Interviewer: An arginine sits amid this site, ringed by side chains of a nanobody. The target is a KH-domain RNA-binding protein from Euryarchaeota, possibly ribosomal protein-like.

The target sequence: MEKKRSDSGFHDLKPTIWIGKQGMSDTILDEIQNQIKVRKVIKVKWLSSVEIDPESVAAQSRTKLLQVRGRTMVLGDSKLYQ

The starting nanobody, numbered sequentially along its chain: EVQLVESGGGVVQPGGSLRLSCAASGFTLSDHDMYWYRQAAGIERELIASILIEGFKMYVDSVKGRFTISRDNSENTMYLQMNSLRAEDTGLYYCAAQKYGPYSRSGDVTDYWGQGTLVTVSS

Modelled complex:
């Protein structure tokens, strides 16, 4: 995947959602959507013991996947990030 | 008692620059996510830039590379530096503040809006 915002400073964005041992859930998808409505861009982090597919999370949450780095992903509002 | 007051709008030729200010009173600007919106005639108000409490900046594609959002916490003021202005940048520019916190919960989300400052880009 080509990196859209390689110089944007996503390292300055703090994670606000953590995916724990129970993995993805409808509750986490709802939280992603709620935070995106307010903040437009968020960072999600997950435990090393949990298998997460960032592309699937972006699709299910109807967000744009902006970055994947280690066990973090940055999701953005799909209308603002194309 | 809470106010956001925009200033710095005016008339400028295409390719010119303006710097907008958004001065906050009655609250501490650095406790809020801050936003610039603009509204052209006949169009809904649109978000164009933000600066989050942690300093992360976001721009919509139409202004990216030309506009720079910043803040000065000691002056309790946010800025928008607008370079390489185009006719389509004409509009009323508003600043807005949103309290950072749990996204649903301590009652109503606190939103403050300024009254707007007019930017006209014309030859």
């Amino acid at each position: 995947m080509e990196k859209k915002r390689s110089d944007s400073g996503f390292h300055d964005l703090k994670p606000t959602i953590w995916i724990g041992k129970q993995g993805m859930s409808d509750t986490i998808l709802d939280e992603i959507q709620n935070q995106i409505k307010v903040r437009k861009v968020i960072k999600v982090k997950w435990l090393s013991s949990v298998e997460i597919d960032p592309e699937s999370v972006a699709a299910q949450s109807r967000t744009k996947l902006l970055q994947v780095r280690g066990r973090t992903m940055v999701l953005g509002d799909s209308k603002l990030y194309q | 008692e809470v106010q956001l007051v925009e200033s710095g709008g005016g008339v400028v030729q295409p390719g010119g620059s303006l710097r907008l200010s958004c001065a906050a009173s009655g609250f501490t600007l650095s406790d809020h996510d801050m936003y610039w919106y603009r509204q052209a005639a006949g169009i809904e108000r649109e978000l164009i830039a933000s600066i989050l409490i942690e300093g992360f900046k976001m721009y919509v594609d139409s202004v990216k590379g030309r506009f720079t959002i910043s803040r000065d916490n000691s002056e309790n003021t946010m800025y928008l530096q607008m370079n390489s202005l185009r006719a389509e940048d004409t509009g009323l520019y508003y600043c807005a503040a949103q309290k950072y916190g749990p996204y649903s919960r301590s009652g109503d989300v606190t939103d403050y809006w300024g009254q707007g400052t007019l930017v006209t880009v014309s030859s």

Designer: Every structure and outcome here is a computed prediction, not a measurement. That arginine, target Arg39, forms salt bridges with binder Asp33 in CDR1 and Glu54 in CDR2, while binder Leu52 and Tyr100 rest against it. Each mutant is compared with the parent, the best design so far.

Interviewer: Take p.Asp33Gln with p.Phe56Asn. Asp33 pairs with target Arg39, and Phe56 in CDR2 covers target Gly9, Phe10, Leu13 and Val41. Mutant and parent bind about equally: true or false?

Designer: False; the mutant is predicted to bind worse and has no reliable pose. Losing either the charge or the nonpolar ring could be responsible.

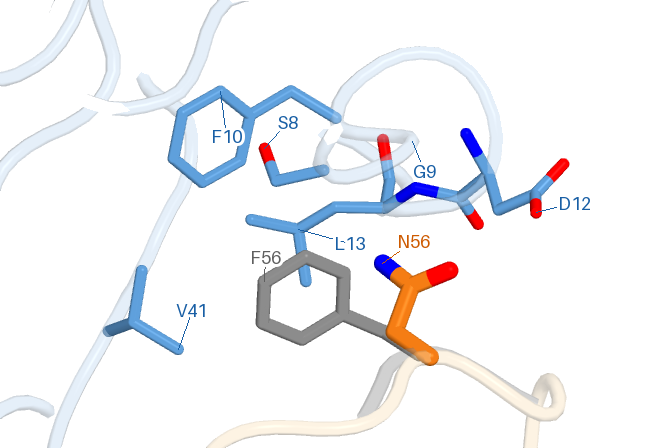
Binder p.Phe56Asn laid onto the parent's pose, with the old side chain gray, the new one orange, and target residues including Phe10, Leu13 and Val41 blue. Only one of the repeated predictions is pictured each time, with dashes for its possible hydrogen bonds; the text counts only contacts that most of the models share.

Interviewer: In CDR3, Tyr100 leans on target Arg39 and Asp108 has no steady contact. Is p.Tyr100Leu with p.Asp108Gly predicted to bind more strongly?

Designer: Yes, and it becomes the parent. The pose shifts: Leu100 meets target Gln35 and Arg39, Gly108 grazes target Val38, and binder Phe56 leaves target Gly9. Leucine may fit better, or glycine may relax the loop.

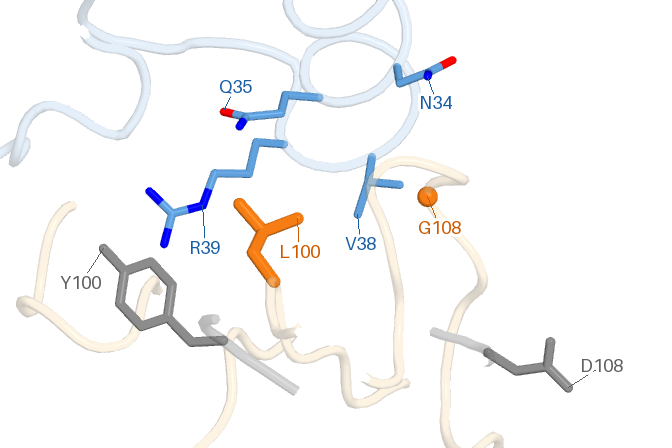
Binder p.Tyr100Leu and p.Asp108Gly near target Gln35, Val38 and Arg39, with the old binder laid onto the new pose.

Interviewer: Binder Phe56 still covers target Phe10, Leu13 and Val41. Does p.Phe56Ile weaken binding?

Designer: Yes, the prediction is far weaker, with no dependable pose. Nonpolar character alone seems insufficient; this patch probably suits a broad, flat ring.

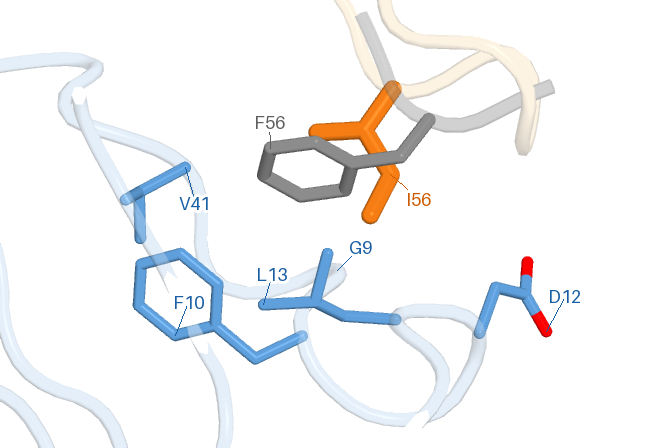
Binder p.Phe56Ile beside target Phe10, Leu13 and Val41.

Interviewer: Binder Glu54 pairs with target Arg39, and lies against target Lys14 while hydrogen-bonding to its backbone. Ser106 in CDR3 has no steady partner. What's p.Glu54Asp with p.Ser106Gly likely to do?

Designer: Likely diminish binding greatly. No clear pose emerges. Aspartate may be too short, though glycine could also loosen CDR3.

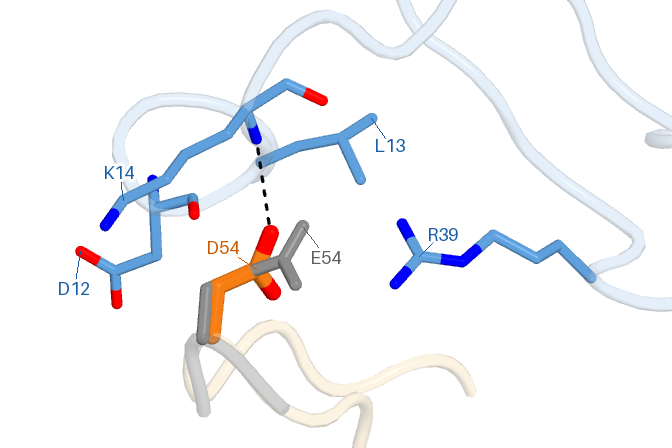
Binder p.Glu54Asp near target Lys14 and Arg39.

Interviewer: Now p.Leu52Trp with p.Phe56Ile, both in CDR2. Leu52 touches target Arg39, and Phe56 the nonpolar patch. True or false: binding stays about equal?

Designer: False; it is modelled as far worse, without a trustworthy pose. Since p.Phe56Ile does that alone, this says little about tryptophan.

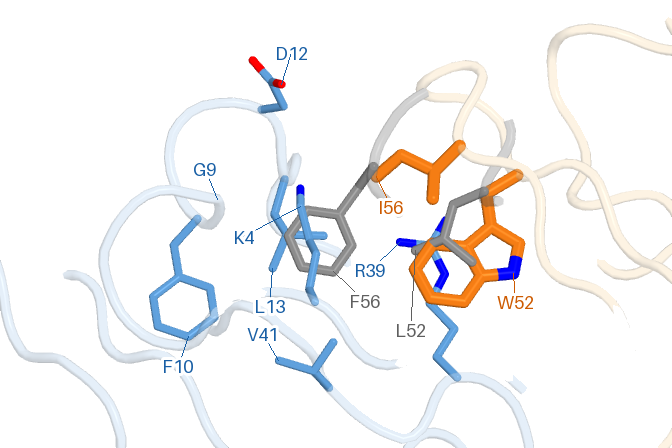
Binder p.Leu52Trp and p.Phe56Ile near target Phe10, Leu13, Arg39 and Val41.

Interviewer: Is p.Leu52Glu, swapping that leucine against target Arg39 for an acid, predicted to bind more strongly?

Designer: No, it appears far weaker, and its placement is uncertain. Binder Asp33 and Glu54 already engage the arginine, so another acid may repel them and be costly to bury.

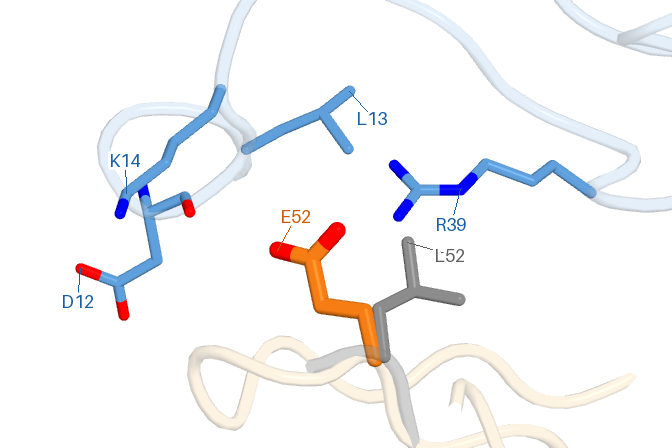
Binder p.Leu52Glu laid onto the parent's pose, near target Leu13 and Arg39.

Interviewer: Does p.Glu54Asp alone, shortening the acid that spans target Lys14 and Arg39, make a weaker binder?

Designer: Yes, far weaker by prediction, again without a settled pose. The charge is unchanged, so glutamate's extra carbon probably lets it reach both partners.

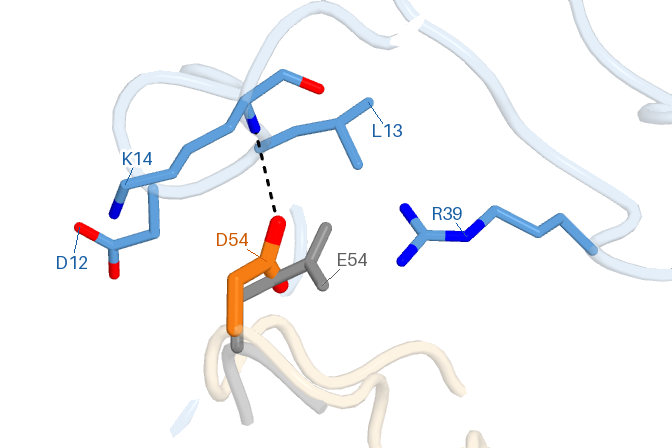
Binder p.Glu54Asp with target Asp12, Leu13, Lys14 and Arg39.

Interviewer: Met58 in CDR2 currently rests on target Lys40 and Leu80. What's p.Met58Leu likely to do to binding?

Designer: Likely enhance it, and the replacement is kept. In a shifted pose, Leu58 contacts target Leu80 and Tyr81. A branched, less flexible side chain may settle more easily on that nonpolar edge.

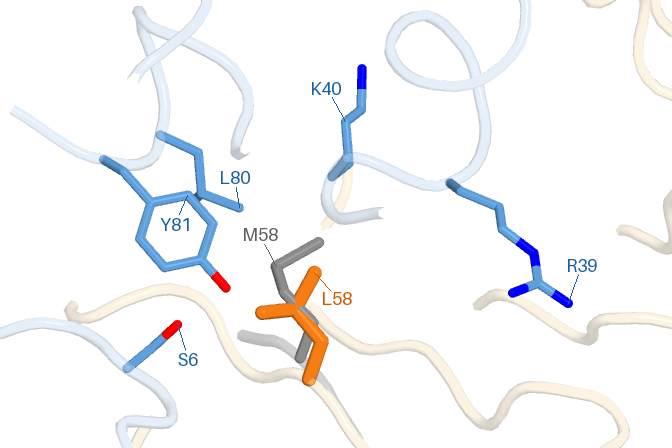
Binder p.Met58Leu near target Lys40, Leu80 and Tyr81.

Interviewer: Consider p.Asp33Arg with p.Lys57Met. Asp33 bridges to target Arg39, and Lys57 in CDR2 makes no lasting contact. My claim is that binding stays about equal.

Designer: False; computed binding is far worse, with no reliable pose. Facing one arginine with another likely turns attraction into repulsion, although the replacements aren't separated.

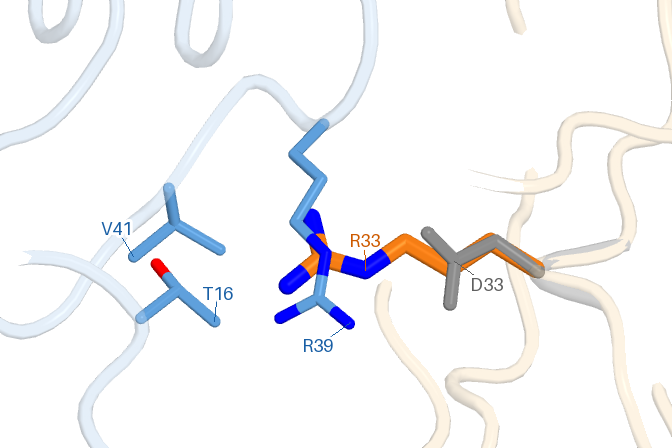
Binder p.Asp33Arg laid onto the parent's pose, near target Thr16, Arg39 and Val41.

Interviewer: Binder Leu52 touches just Arg39 on the target. Is p.Leu52Phe predicted to bind more strongly?

Designer: Yes, far more strongly, making it the parent. Phe52 keeps target Arg39 and adds Leu13 and Val41, though binder Leu58 loses target Tyr81. The ring plausibly fills space between the arginine and the nonpolar patch.

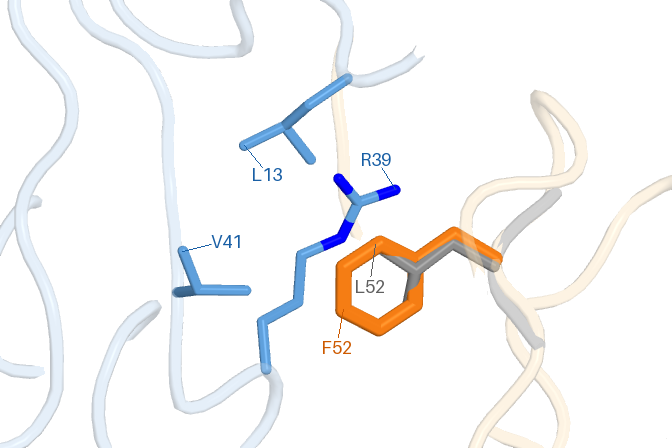
Binder p.Leu52Phe beside target Leu13, Arg39 and Val41.

Interviewer: Phe52 now holds those contacts, while binder Gly108 has no steady one. Does reverting both, p.Phe52Leu with p.Gly108Asp, weaken binding?

Designer: Yes, it is expected to be far weaker. Leu52 retains only target Arg39, and Asp108 brushes target Val38. Binder Leu58 trades target Lys40 for Val41 and Tyr81. Losing the ring probably explains much of the drop.

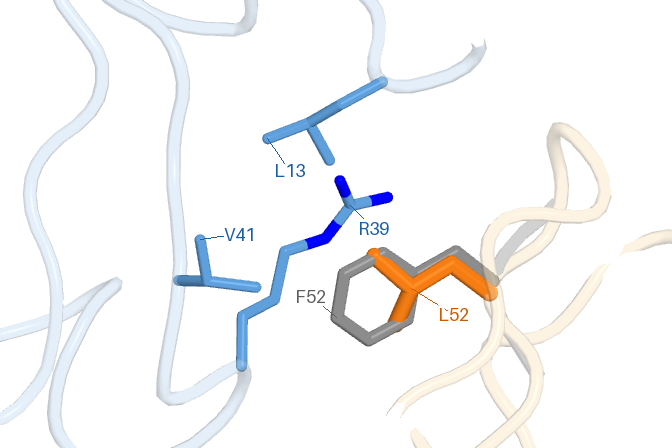
Binder p.Phe52Leu beside target Leu13, Arg39 and Val41.

Interviewer: What's p.His32Tyr with p.Phe52Leu likely to do? His32 in CDR1 has no regular partner, and Phe52 spans target Leu13, Arg39 and Val41.

Designer: Likely diminish binding. Tyr32 finds no steady contact, Leu52 reaches only target Arg39, and binder Phe56 loses target Asp12. Tyrosine apparently cannot make up for the missing packing.

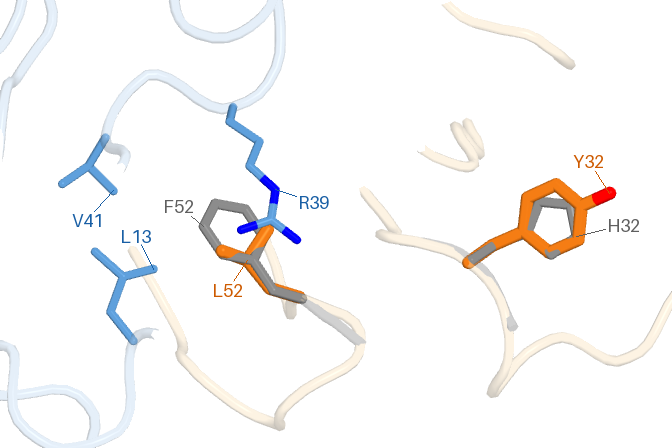
Binder p.His32Tyr and p.Phe52Leu with target Leu13, Arg39 and Val41.

Interviewer: With p.Asp33Leu, a nonpolar side chain replaces the acid paired with target Arg39. Binding is about equal: true or false?

Designer: False; it is predicted to be far worse, and the pose is unresolved. This lone replacement suggests that the salt bridge matters.

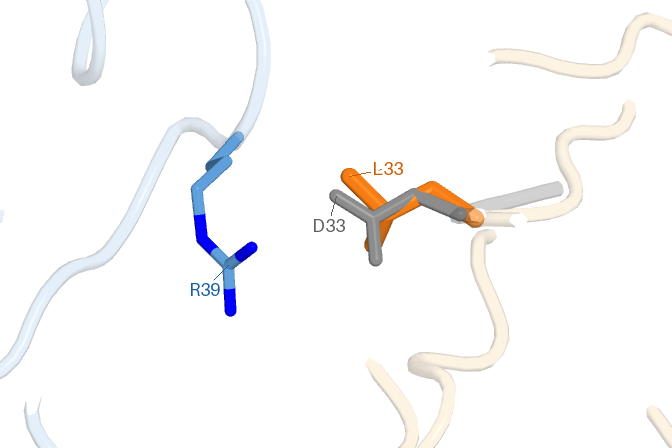
Binder p.Asp33Leu beside target Arg39.

Interviewer: Is p.Asp33Asn with p.Arg105Asn predicted to bind more strongly? Asp33 has that salt bridge, and Arg105 in CDR3 skims target Glu31.

Designer: No, it appears far weaker, with no convincing pose. Asparagine has roughly aspartate's shape without its charge, which points to charge, though the other replacement may contribute.

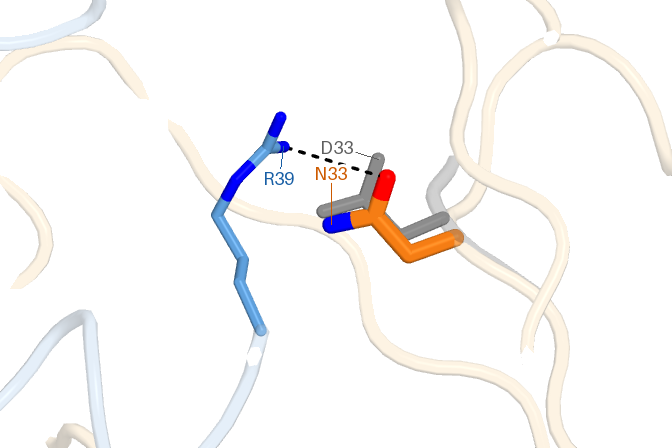
Binder p.Asp33Asn beside target Arg39.

Interviewer: Does p.Arg105His alone, at that glancing contact with target Glu31, weaken binding?

Designer: No, modelled binding is about unchanged, and the parent stays. His105 only brushes target Glu31 and Asn34, so this side chain seems peripheral.

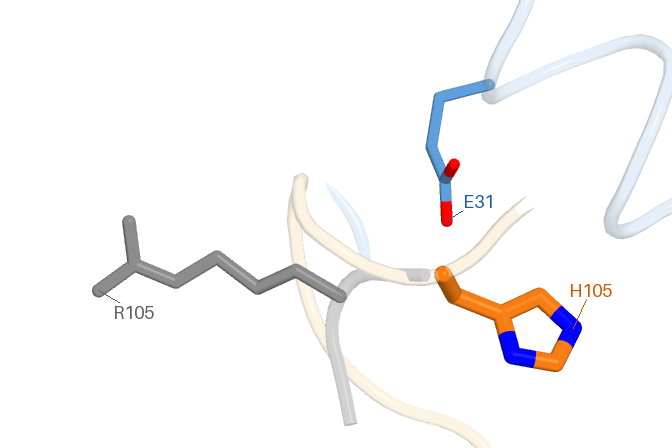
Binder p.Arg105His beside target Glu31.

Interviewer: Neither Ser106 nor Gly107 in CDR3 steadily touches the target. What's p.Ser106Asn with p.Gly107Thr likely to do?

Designer: Likely enhance binding, and both carry forward. Asn106 rests against target Glu31 and hydrogen-bonds to it, and also makes a backbone hydrogen bond with target Asn34, which Thr107 grazes. Binder Tyr103 gains packing against target Ile28 and Glu31, plus a hydrogen bond to target Trp18's backbone. Together the replacements may steady the loop along the target's helix.

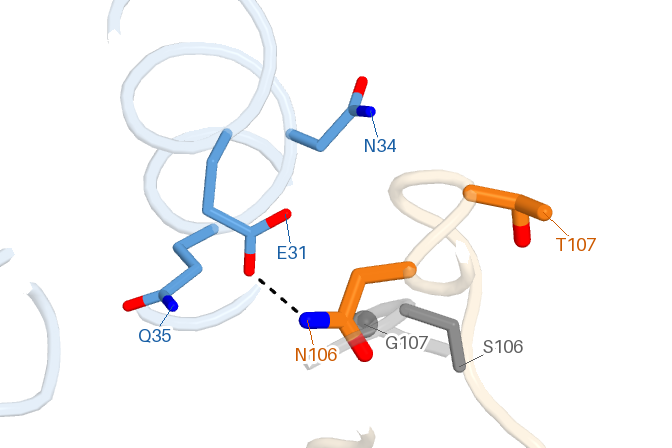
Binder p.Ser106Asn and p.Gly107Thr near target Glu31, Asn34 and Gln35.

Interviewer: Ile53 in CDR2 only just reaches target Arg39. The p.Ile53Ser mutant and the parent bind about equally: true or false?

Designer: True, as predicted, so the parent stays. Ser53 has no steady contact, and binder Tyr103 loses target Ile28. The isoleucine seems to add little.

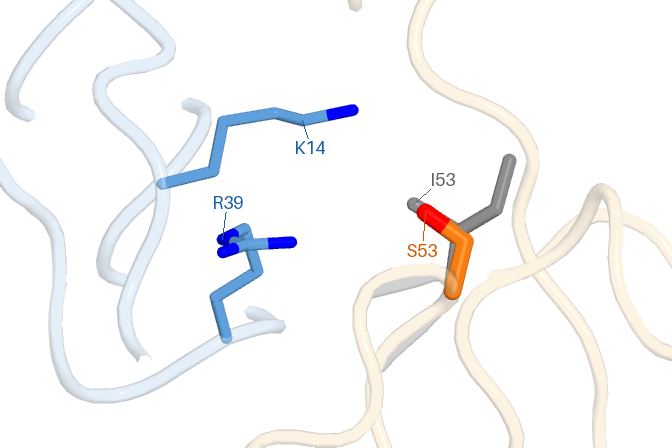
Binder p.Ile53Ser near target Lys14 and Arg39.

Interviewer: Which design comes out best?

Designer: The one carrying p.Leu52Phe, p.Met58Leu, p.Tyr100Leu, p.Ser106Asn, p.Gly107Thr and p.Asp108Gly. It is predicted to bind far better than the start, with a confidently modelled interface.

Its sequence: EVQLVESGGGVVQPGGSLRLSCAASGFTLSDHDMYWYRQAAGIERELIASIFIEGFKLYVDSVKGRFTISRDNSENTMYLQMNSLRAEDTGLYYCAAQKLGPYSRNTGVTDYWGQGTLVTVSS

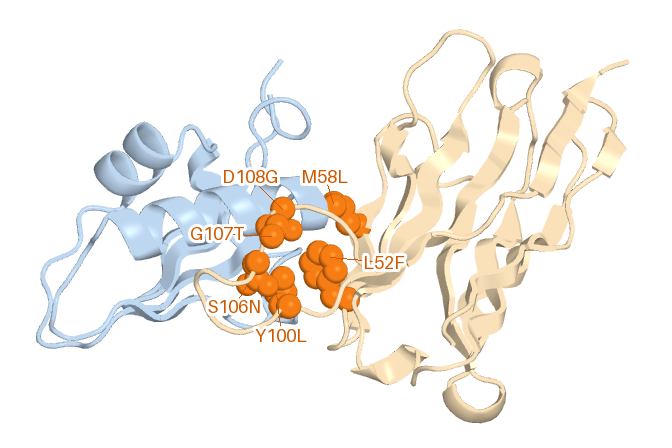
The final complex, target pale blue and binder pale orange, with side chains that differ from the start as orange spheres.

Interviewer: What does this target want from a binder?

Designer: The predictions favor acids around target Arg39: binder Asp33, and a Glu54 long enough to reach target Lys14's backbone too. They favor phenylalanines at binder positions 52 and 56 over target Leu13 and Val41, and leucine at 58 against target Leu80.

In CDR3 they favor Leu100 against target Gln35 and Arg39, with Tyr103 and the hydrogen-bonding Asn106 along the helix at target Glu31. Those gains come in pairs, Leu100 with Gly108 and Asn106 with Thr107. Binder positions 53 and 105 appear more forgiving. The changes to avoid in the binder are removing or reversing the charge at 33, shortening 54, putting an acid at 52, and giving up the ring at 52 or 56.